# Shaping a minibinder against a CarD-like protein from Blautia

The target is the CarD-like/TRCF RNAP-interacting domain-containing protein from Blautia.

Target sequence: MFEKGACIVYGNTGVCRVEEIGPLSNIRGSHPGKIYYKLSPIRTGGTIYIPVDSDMFMRPVMTREEADALIWRMPKICERVCSSRDQRVLNEHYKASLRTHSCEELVRLIKSVYVKNRRLIKNGKKAGKTDLEYRKKAEMLLYEELGVALGIPFEEVKEYIVEQVKKMQKEL

Starting binder sequence: MDDDDDDDEVFILEAKIKSGKTIKKLIFEIIRKKDNKASVYVYDEKGDLLHFYFFKNFDDVDDFIENVIIDYESQ

Modelled complex:
Amino acid sequence: MFEKGACIVYGNTGVCRVEEIGPLSNIRGSHPGKIYYKLSPIRTGGTIYIPVDSDMFMRPVMTREEADALIWRMPKICERVCSSRDQRVLNEHYKASLRTHSCEELVRLIKSVYVKNRRLIKNGKKAGKTDLEYRKKAEMLLYEELGVALGIPFEEVKEYIVEQVKKMQKEL
Amino acid sequence: MDDDDDDDEVFILEAKIKSGKTIKKLIFEIIRKKDNKASVYVYDEKGDLLHFYFFKNFDDVDDFIENVIIDYESQ
Repeated sequence: MFEKGACIVYGNTGVCRVEEIGPLSNIRGSHPGKIYYKLSPIRTGGTIYIPVDSDMFMRPVMTREEADALIWRMPKICERVCSSRDQRVLNEHYKASLRTHSCEELVRLIKSVYVKNRRLIKNGKKAGKTDLEYRKKAEMLLYEELGVALGIPFEEVKEYIVEQVKKMQKEL
Repeated sequence: MDDDDDDDEVFILEAKIKSGKTIKKLIFEIIRKKDNKASVYVYDEKGDLLHFYFFKNFDDVDDFIENVIIDYESQ
């Protein structure tokens, strides 16, 4: 059970803050015996009401220690490129990654798109629209959570990761 | 009694969910207000309300719905 003020990962919507916990009385269809989280997404406007016992995926934002460990592992995470020309297959490949709600899988998705795009450019082709859209989604989810865990602004997370990985490579 | 509710646009979207054991379909009731705010009510196939969302900007609704569909297709 999350507490008021906690930051949580709420499905593929991303990081939300728990603003309130309690019953609802003036909302159509709400159950008077249920307790709801009132969630505010940290990067978008709006408010989510969801029962505290919902089956929707919710977990705490990772700790700083877990974020550091993930960054340390990033060079070792192997890509899994999908080169299918069938858009249904390609979409399902990326959606399967998002369904894990795993930051390691988000890293794998981002790296996979990077590798695929480099191969396309070497062959005189352009990056695929679907690939770029899923990379952007994965980056937003990953950097949003890491930013909260590390205490740095969303816009600075990518460069911070690059700097940390470079430091690890210098230790060879 | 204010008449603003009578001018709301209401959309119904059904999405089939390939997931575990409990939910086969989601029903989204999407209500667009004149000031471009929105409400989205998410029901299961039995008509029970699962959760609901209030948006400051209707333009955010489509991405949120897609995210919810992906999330319910999880195990």

Every structure and outcome here is computed, and none has been confirmed by experiment.

## Round 1: Glu66 and Ser74

The binder receives leucine in place of Glu66 and tryptophan in place of Ser74, both in its helix. Glu66 grazes the target's Tyr134, and Ser74 grazes its Arg99 and His101. If the binder takes on these changes, its engagement will likely be severely impaired, so the starting design remains the running best.

Leu66 finds no lasting partner, and Trp74 only brushes Arg99. Both add hydrophobic surface with little to bury it against, though the contacts do not explain so large a loss.

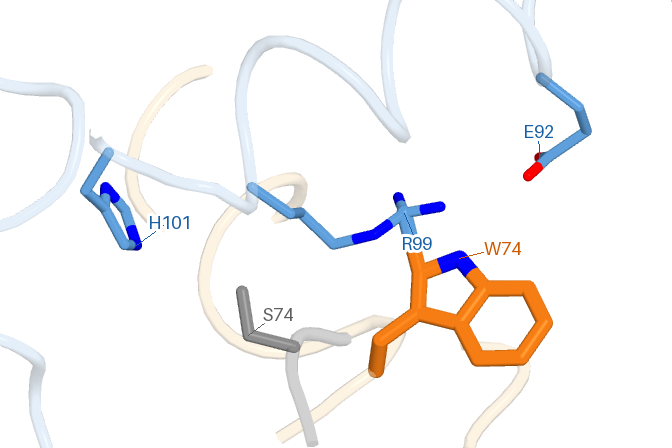
Tryptophan in place of Ser74 near the target's Glu92, Arg99 and His101, with the old side chain gray, the new one orange and target residues blue. Each close-up shows one of several predicted models, with close polar atoms joined by dashes; some don't hold up in repeat predictions, and the text doesn't count them.

## Round 2: Tyr41 and Tyr53

Glutamate goes in place of Tyr41, which skims the target's Arg28, and lysine in place of Tyr53, a fourth-strand residue that hydrogen-bonds to the target's Tyr10 and rests against Ile48. With these introduced, predicted affinity falls steeply, and the pair is dropped.

The variant has no reliable placement on the target. A charged lysine is plausibly a poor substitute for a ring beside Ile48, but either change could be responsible.

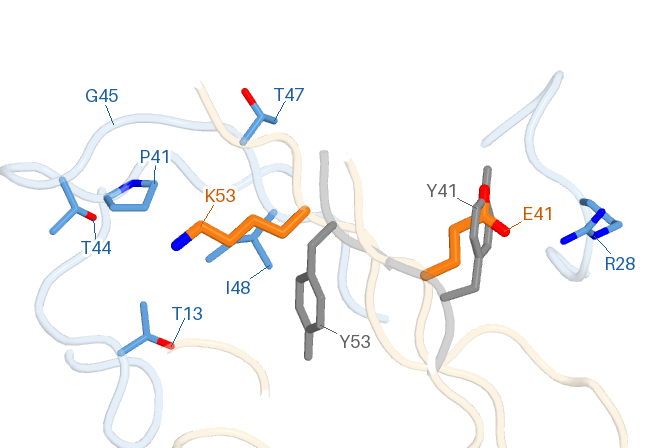
Lysine in place of Tyr53 and glutamate in place of Tyr41, with target residues including Arg28, Thr47 and Ile48.

## Round 3: Leu49 and Asp71

This round puts glutamine in place of Leu49, a loop residue lying against the target's Gly29, and histidine in place of Asp71. From the helix, Asp71 nestles against the target's Gly11, Asn12 and Met56, hydrogen-bonding to Asn12 and His101. The variant loses much of its predicted affinity and is set aside.

Its position on the target is again uncertain. A bulkier histidine probably cannot reproduce the aspartate's hydrogen bonds, although the leucine's loss may also count.

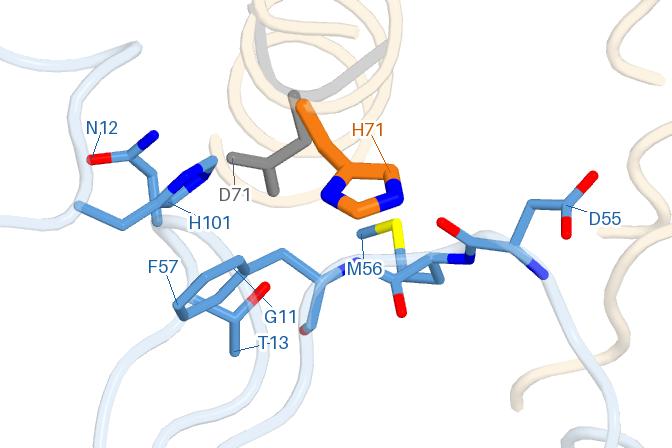
Histidine in place of Asp71, with the variant laid onto the earlier pose near the target's Gly11, Asn12, Met56 and His101.

## Round 4: Phe52 and Ile70

Next come leucine in place of Phe52 and glutamate in place of Ile70. Phe52 covers the target's Leu24, Ile27 and Tyr49 and pairs with the Tyr49 backbone, while Ile70 leans on the target's Lys95 and Leu98. The affinity prediction points down, and the running best stands.

Leu52 keeps the backbone pairing but no longer reaches Leu24. Glu70 forms a salt bridge with Lys95 but leaves Leu98, and the binder's Asp71 and Glu73 lose their bonds to His101 and Arg99. The new charge pair apparently cannot repay these losses.

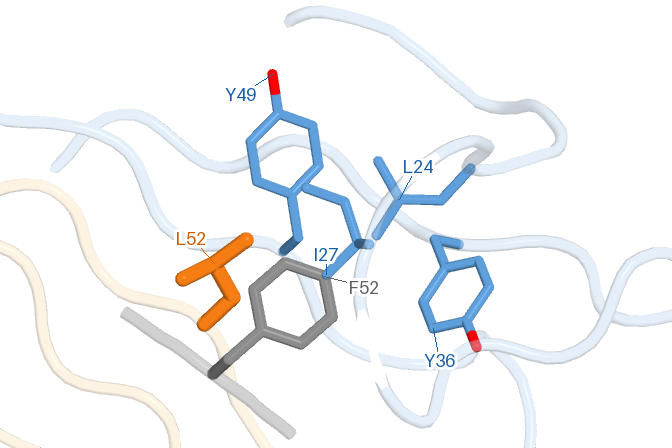
Leucine in place of Phe52 beside the target's Leu24, Ile27, Tyr36 and Tyr49.

## Round 5: Met1 and Lys56

The binder takes asparagine in place of Met1, which has no lasting target contact, and proline in place of Lys56, a loop residue touching the target's Gly45. Where these changes are made, modelled affinity climbs, and the variant becomes the running best.

Asn1 stays free, and Pro56 keeps the Gly45 contact. Proline may stiffen the loop following the fourth strand, though its effect is not tested alone. The binder's His51 also reaches the target's Met56, while Phe52 lets go of Leu24.

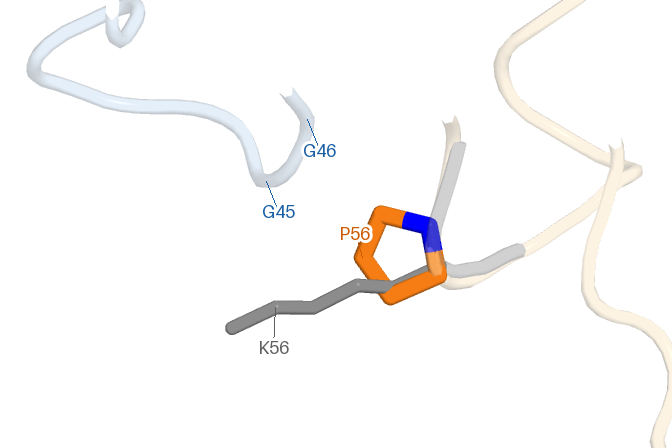
Proline in place of Lys56 next to the target's Gly45 and Gly46.

## Round 6: His51 and Tyr53

The fourth strand receives arginine in place of His51, which lies against the target's Ile50 and Met56, and isoleucine in place of Tyr53, the partner of Tyr10 and Ile48. As for this pair, predicted binding suffers badly, and neither change is kept.

Arg51 preserves the packing and hydrogen-bonds to the target's Tyr10, while Ile53 retains only Ile48. Position 53 may need more than hydrophobicity, though the arginine's charge could also hurt.

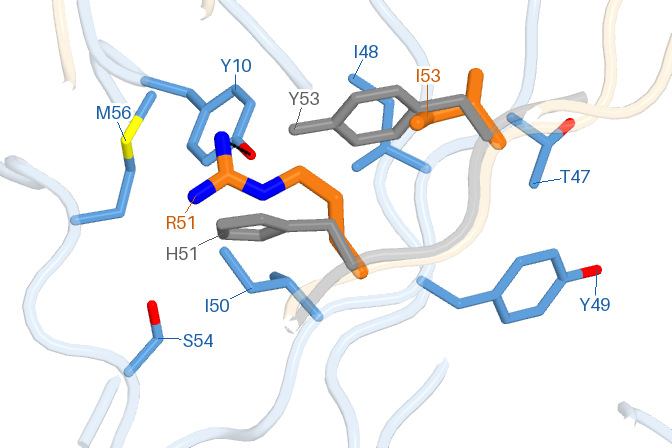
Arginine in place of His51 and isoleucine in place of Tyr53, near the target's Tyr10, Ile48, Ile50 and Met56.

## Round 7: Phe54 and Ile70

Glycine goes in place of Phe54, whose backbone pairs with the target's Thr47, and tyrosine in place of Ile70, the neighbor of Lys95 and Leu98. If the binder adopts both, its engagement is expected to be greatly weakened, so both are discarded.

No dependable arrangement of the complex emerges. Flexible glycine may loosen the strand pairing, or tyrosine may crowd the target's helix.

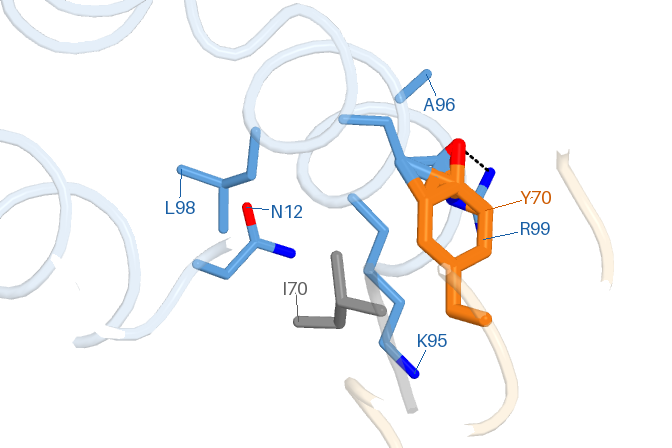
Tyrosine in place of Ile70 near the target's Asn12, Lys95, Leu98 and Arg99.

## Round 8: Tyr41 and Asp60

The changes are alanine in place of Tyr41, now resting on the target's Arg28, and leucine in place of Asp60, a helix residue without a regular partner. With these introduced, computed affinity rises, giving a new running best.

Ala41 makes no lasting contact, but the binder's Tyr43 and Leu49 now hydrogen-bond to the backbones of Arg28 and Gly29. Removing the ring may let that target loop settle closer. Leu60 meets the target's Thr44 and could also contribute. Tyr53 loses its bond to Tyr10, which therefore seems dispensable.

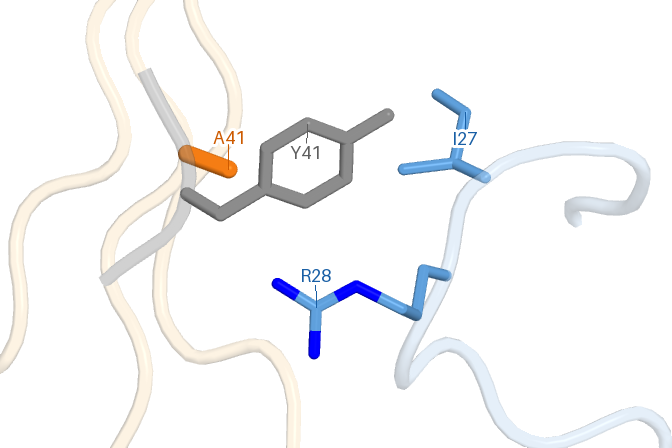
Alanine in place of Tyr41 beside the target's Ile27 and Arg28.

## Round 9: Asp4 and Phe54

This round tries proline in place of Asp4, which has no stable target contact, and glutamate in place of Phe54, which pairs with the Thr47 backbone and touches Tyr49. The variant roughly keeps its predicted affinity, and the running best is unchanged.

Pro4 remains free. Glu54 gives up Tyr49 but preserves the backbone bond, suggesting that strand pairing matters more here than the ring.

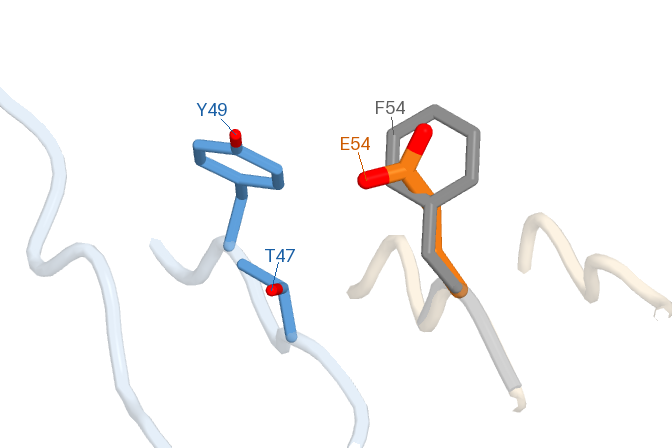
Glutamate in place of Phe54 near the target's Thr47 and Tyr49.

## Round 10: His51 and Phe54

Glutamate in place of Phe54 returns, now with methionine in place of His51. The histidine currently hydrogen-bonds to the target's Tyr10 and touches Ile50 and Met56. The affinity prediction points up, and both changes enter the running best.

Glu54 again pairs with Thr47, while Met51 only grazes Tyr10, Tyr49, Ile50 and Met56. The binder's Glu66 and Glu73 gain salt bridges to Lys137 and Lys95. Comparison with round 9 points to methionine, perhaps because it suits this largely nonpolar patch, but its light contacts do not explain the gain.

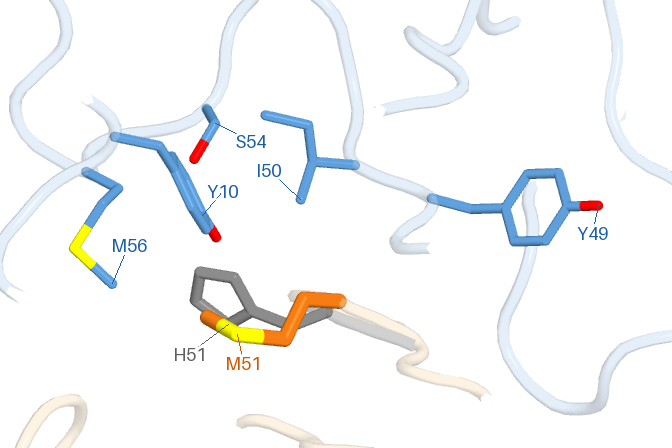
Methionine in place of His51 among the target's Tyr10, Tyr49, Ile50 and Met56.

## Round 11: Tyr53 and Gln75

The binder receives glutamine in place of Tyr53 and glycine in place of the unengaged Gln75. Tyr53 now lies against the target's Pro41, Gly46, Thr47 and Ile48, hydrogen-bonding to Thr44 and the Gly45 backbone. Where these changes are made, modelled affinity drops sharply, and they are abandoned.

Gly75 stays free, Gln53 holds only Ile48, and the binder's salt bridges to Lys137 disappear. Glutamine probably lacks the breadth and reach to fill the tyrosine's site.

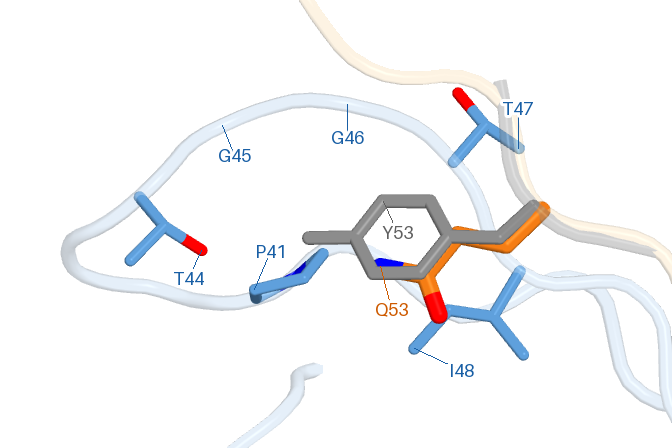
Glutamine in place of Tyr53 beside the target's Pro41 and Thr44 through Ile48.

## Round 12: Glu73 and Ser74

Glutamine goes in place of Glu73 and methionine in place of Ser74. Glu73 forms salt bridges with the target's Lys95 and Arg99 but sits near the like-charged Glu92, and Ser74 brushes Arg99. On this pair, predicted binding is essentially unaffected, and the running best stays.

Gln73 still touches Arg99 and hydrogen-bonds to it, while Met74 finds no partner. Relief from Glu92 may offset the lost salt bridges.

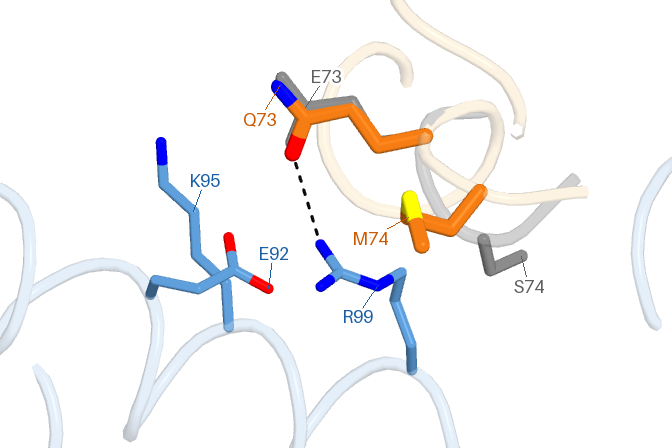
Glutamine in place of Glu73 and methionine in place of Ser74, near the target's Glu92, Lys95 and Arg99.

## Round 13: Asp2 and Lys33

The binder takes asparagine in place of Asp2 and arginine in place of Lys33, neither of which holds the target. If it carries both, its engagement will likely be preserved, and the running best is retained.

The new residues are equally uninvolved, which probably explains the tolerance. The binder's Pro56 parts from Gly46 at no evident cost.

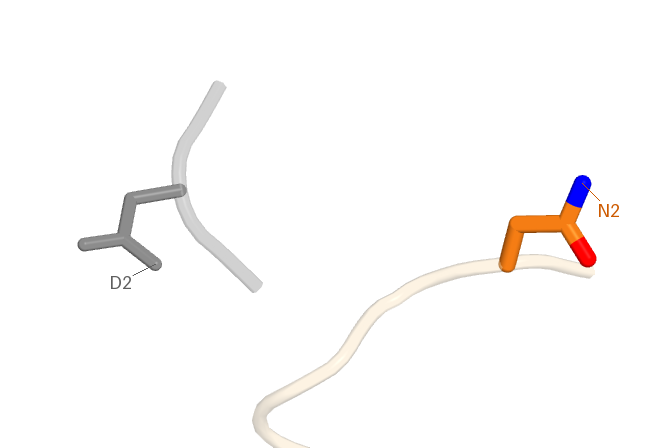
Asparagine in place of Asp2, with the old binder laid onto the new pose and no target residue close enough to draw.

## Round 14: Tyr53 and Asp63

Glutamine in place of Tyr53, whose contacts span the target's Pro41 and Thr44 through Ile48, is now paired with glutamate in place of Asp63, a salt-bridge partner of Lys137. With these introduced, computed affinity falls heavily, and neither is carried forward.

Glu63 keeps the salt bridge, whereas Gln53 again retains only Ile48. The same result with a different companion change strongly implicates the missing tyrosine.

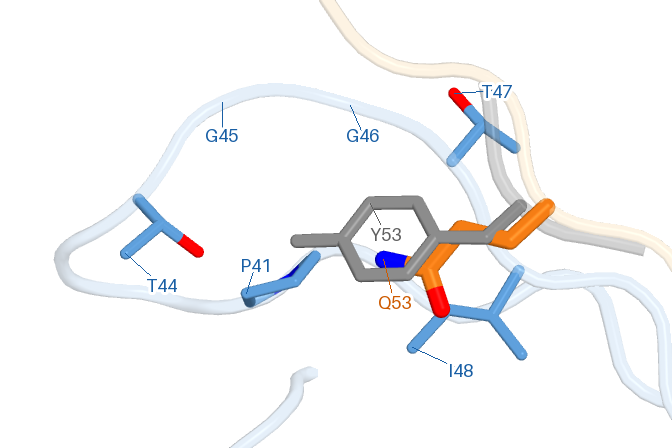
Glutamine in place of Tyr53, shown with the target's Pro41, Thr44, Gly45 and Ile48.

## Round 15: Phe52 and Leu60

Tyrosine goes in place of Phe52, which rests on the target's Ile27 and Tyr49, and alanine in place of Leu60, which touches Thr44. The variant keeps about the same predicted affinity and does not displace the running best.

Tyr52 preserves both the packing and the backbone pairing, so either ring appears to serve. Ala60 leaves Thr44, suggesting that this contact contributes little.

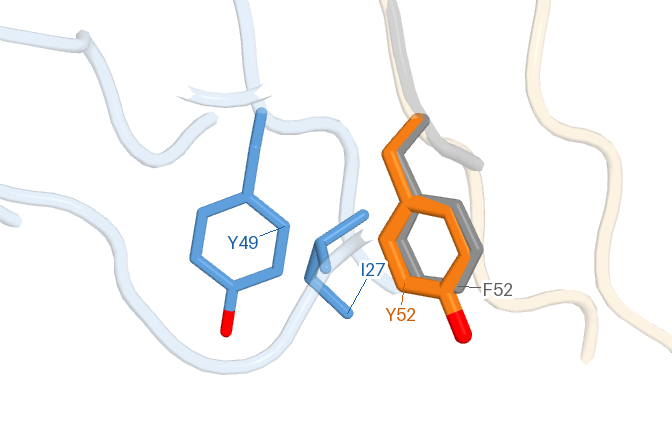
Tyrosine in place of Phe52 against the target's Ile27 and Tyr49.

## What the target wants from a binder

The overall best is the round 10 design, carrying Asn1, Ala41, Met51, Glu54, Pro56 and Leu60. It has a confidently modelled interface and is predicted to bind far better than the start.

Final binder sequence: NDDDDDDDEVFILEAKIKSGKTIKKLIFEIIRKKDNKASVAVYDEKGDLLMFYEFPNFDLVDDFIENVIIDYESQ

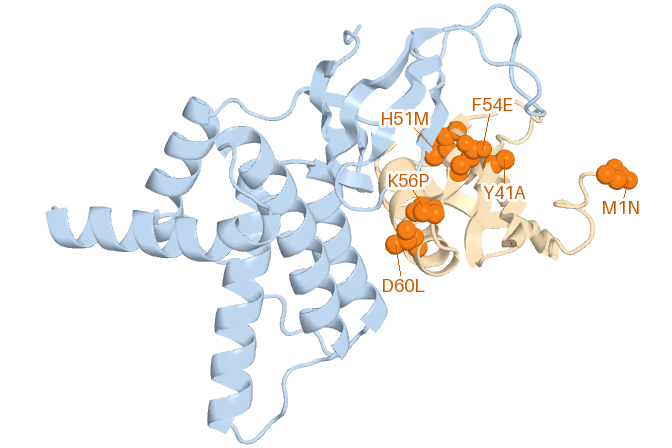
The final complex, with the target pale blue, the binder pale orange and side chains that differ from the start as orange spheres.

The predictions favor a binder strand paired with the target's Thr47 and Tyr49 through the backbones of positions 54 and 52. Position 53 has the strongest case for a specific side chain: tyrosine, whose ring and hydroxyl fit the stretch from Pro41 to Ile48. Position 52 suits an aromatic ring, while 54 accepts glutamate. The favored designs also have methionine at 51, proline at 56 and a small residue at 41, with Tyr43 and Leu49 holding the target's Arg28 and Gly29.

Along the helix, the predictions favor keeping Ile70 against Leu98, Asn67 and Asp71 bonded to Asn12, and acidic residues at 63 and 66 facing Lys137. Positions 60 and 73 are more forgiving.

Above all, the predictions argue against replacing Tyr53. Glycine at 54, charged or aromatic residues at 70, histidine at 71 with glutamine at 49, and leucine at 66 with tryptophan at 74 also look best avoided, although each was tested only as part of a pair.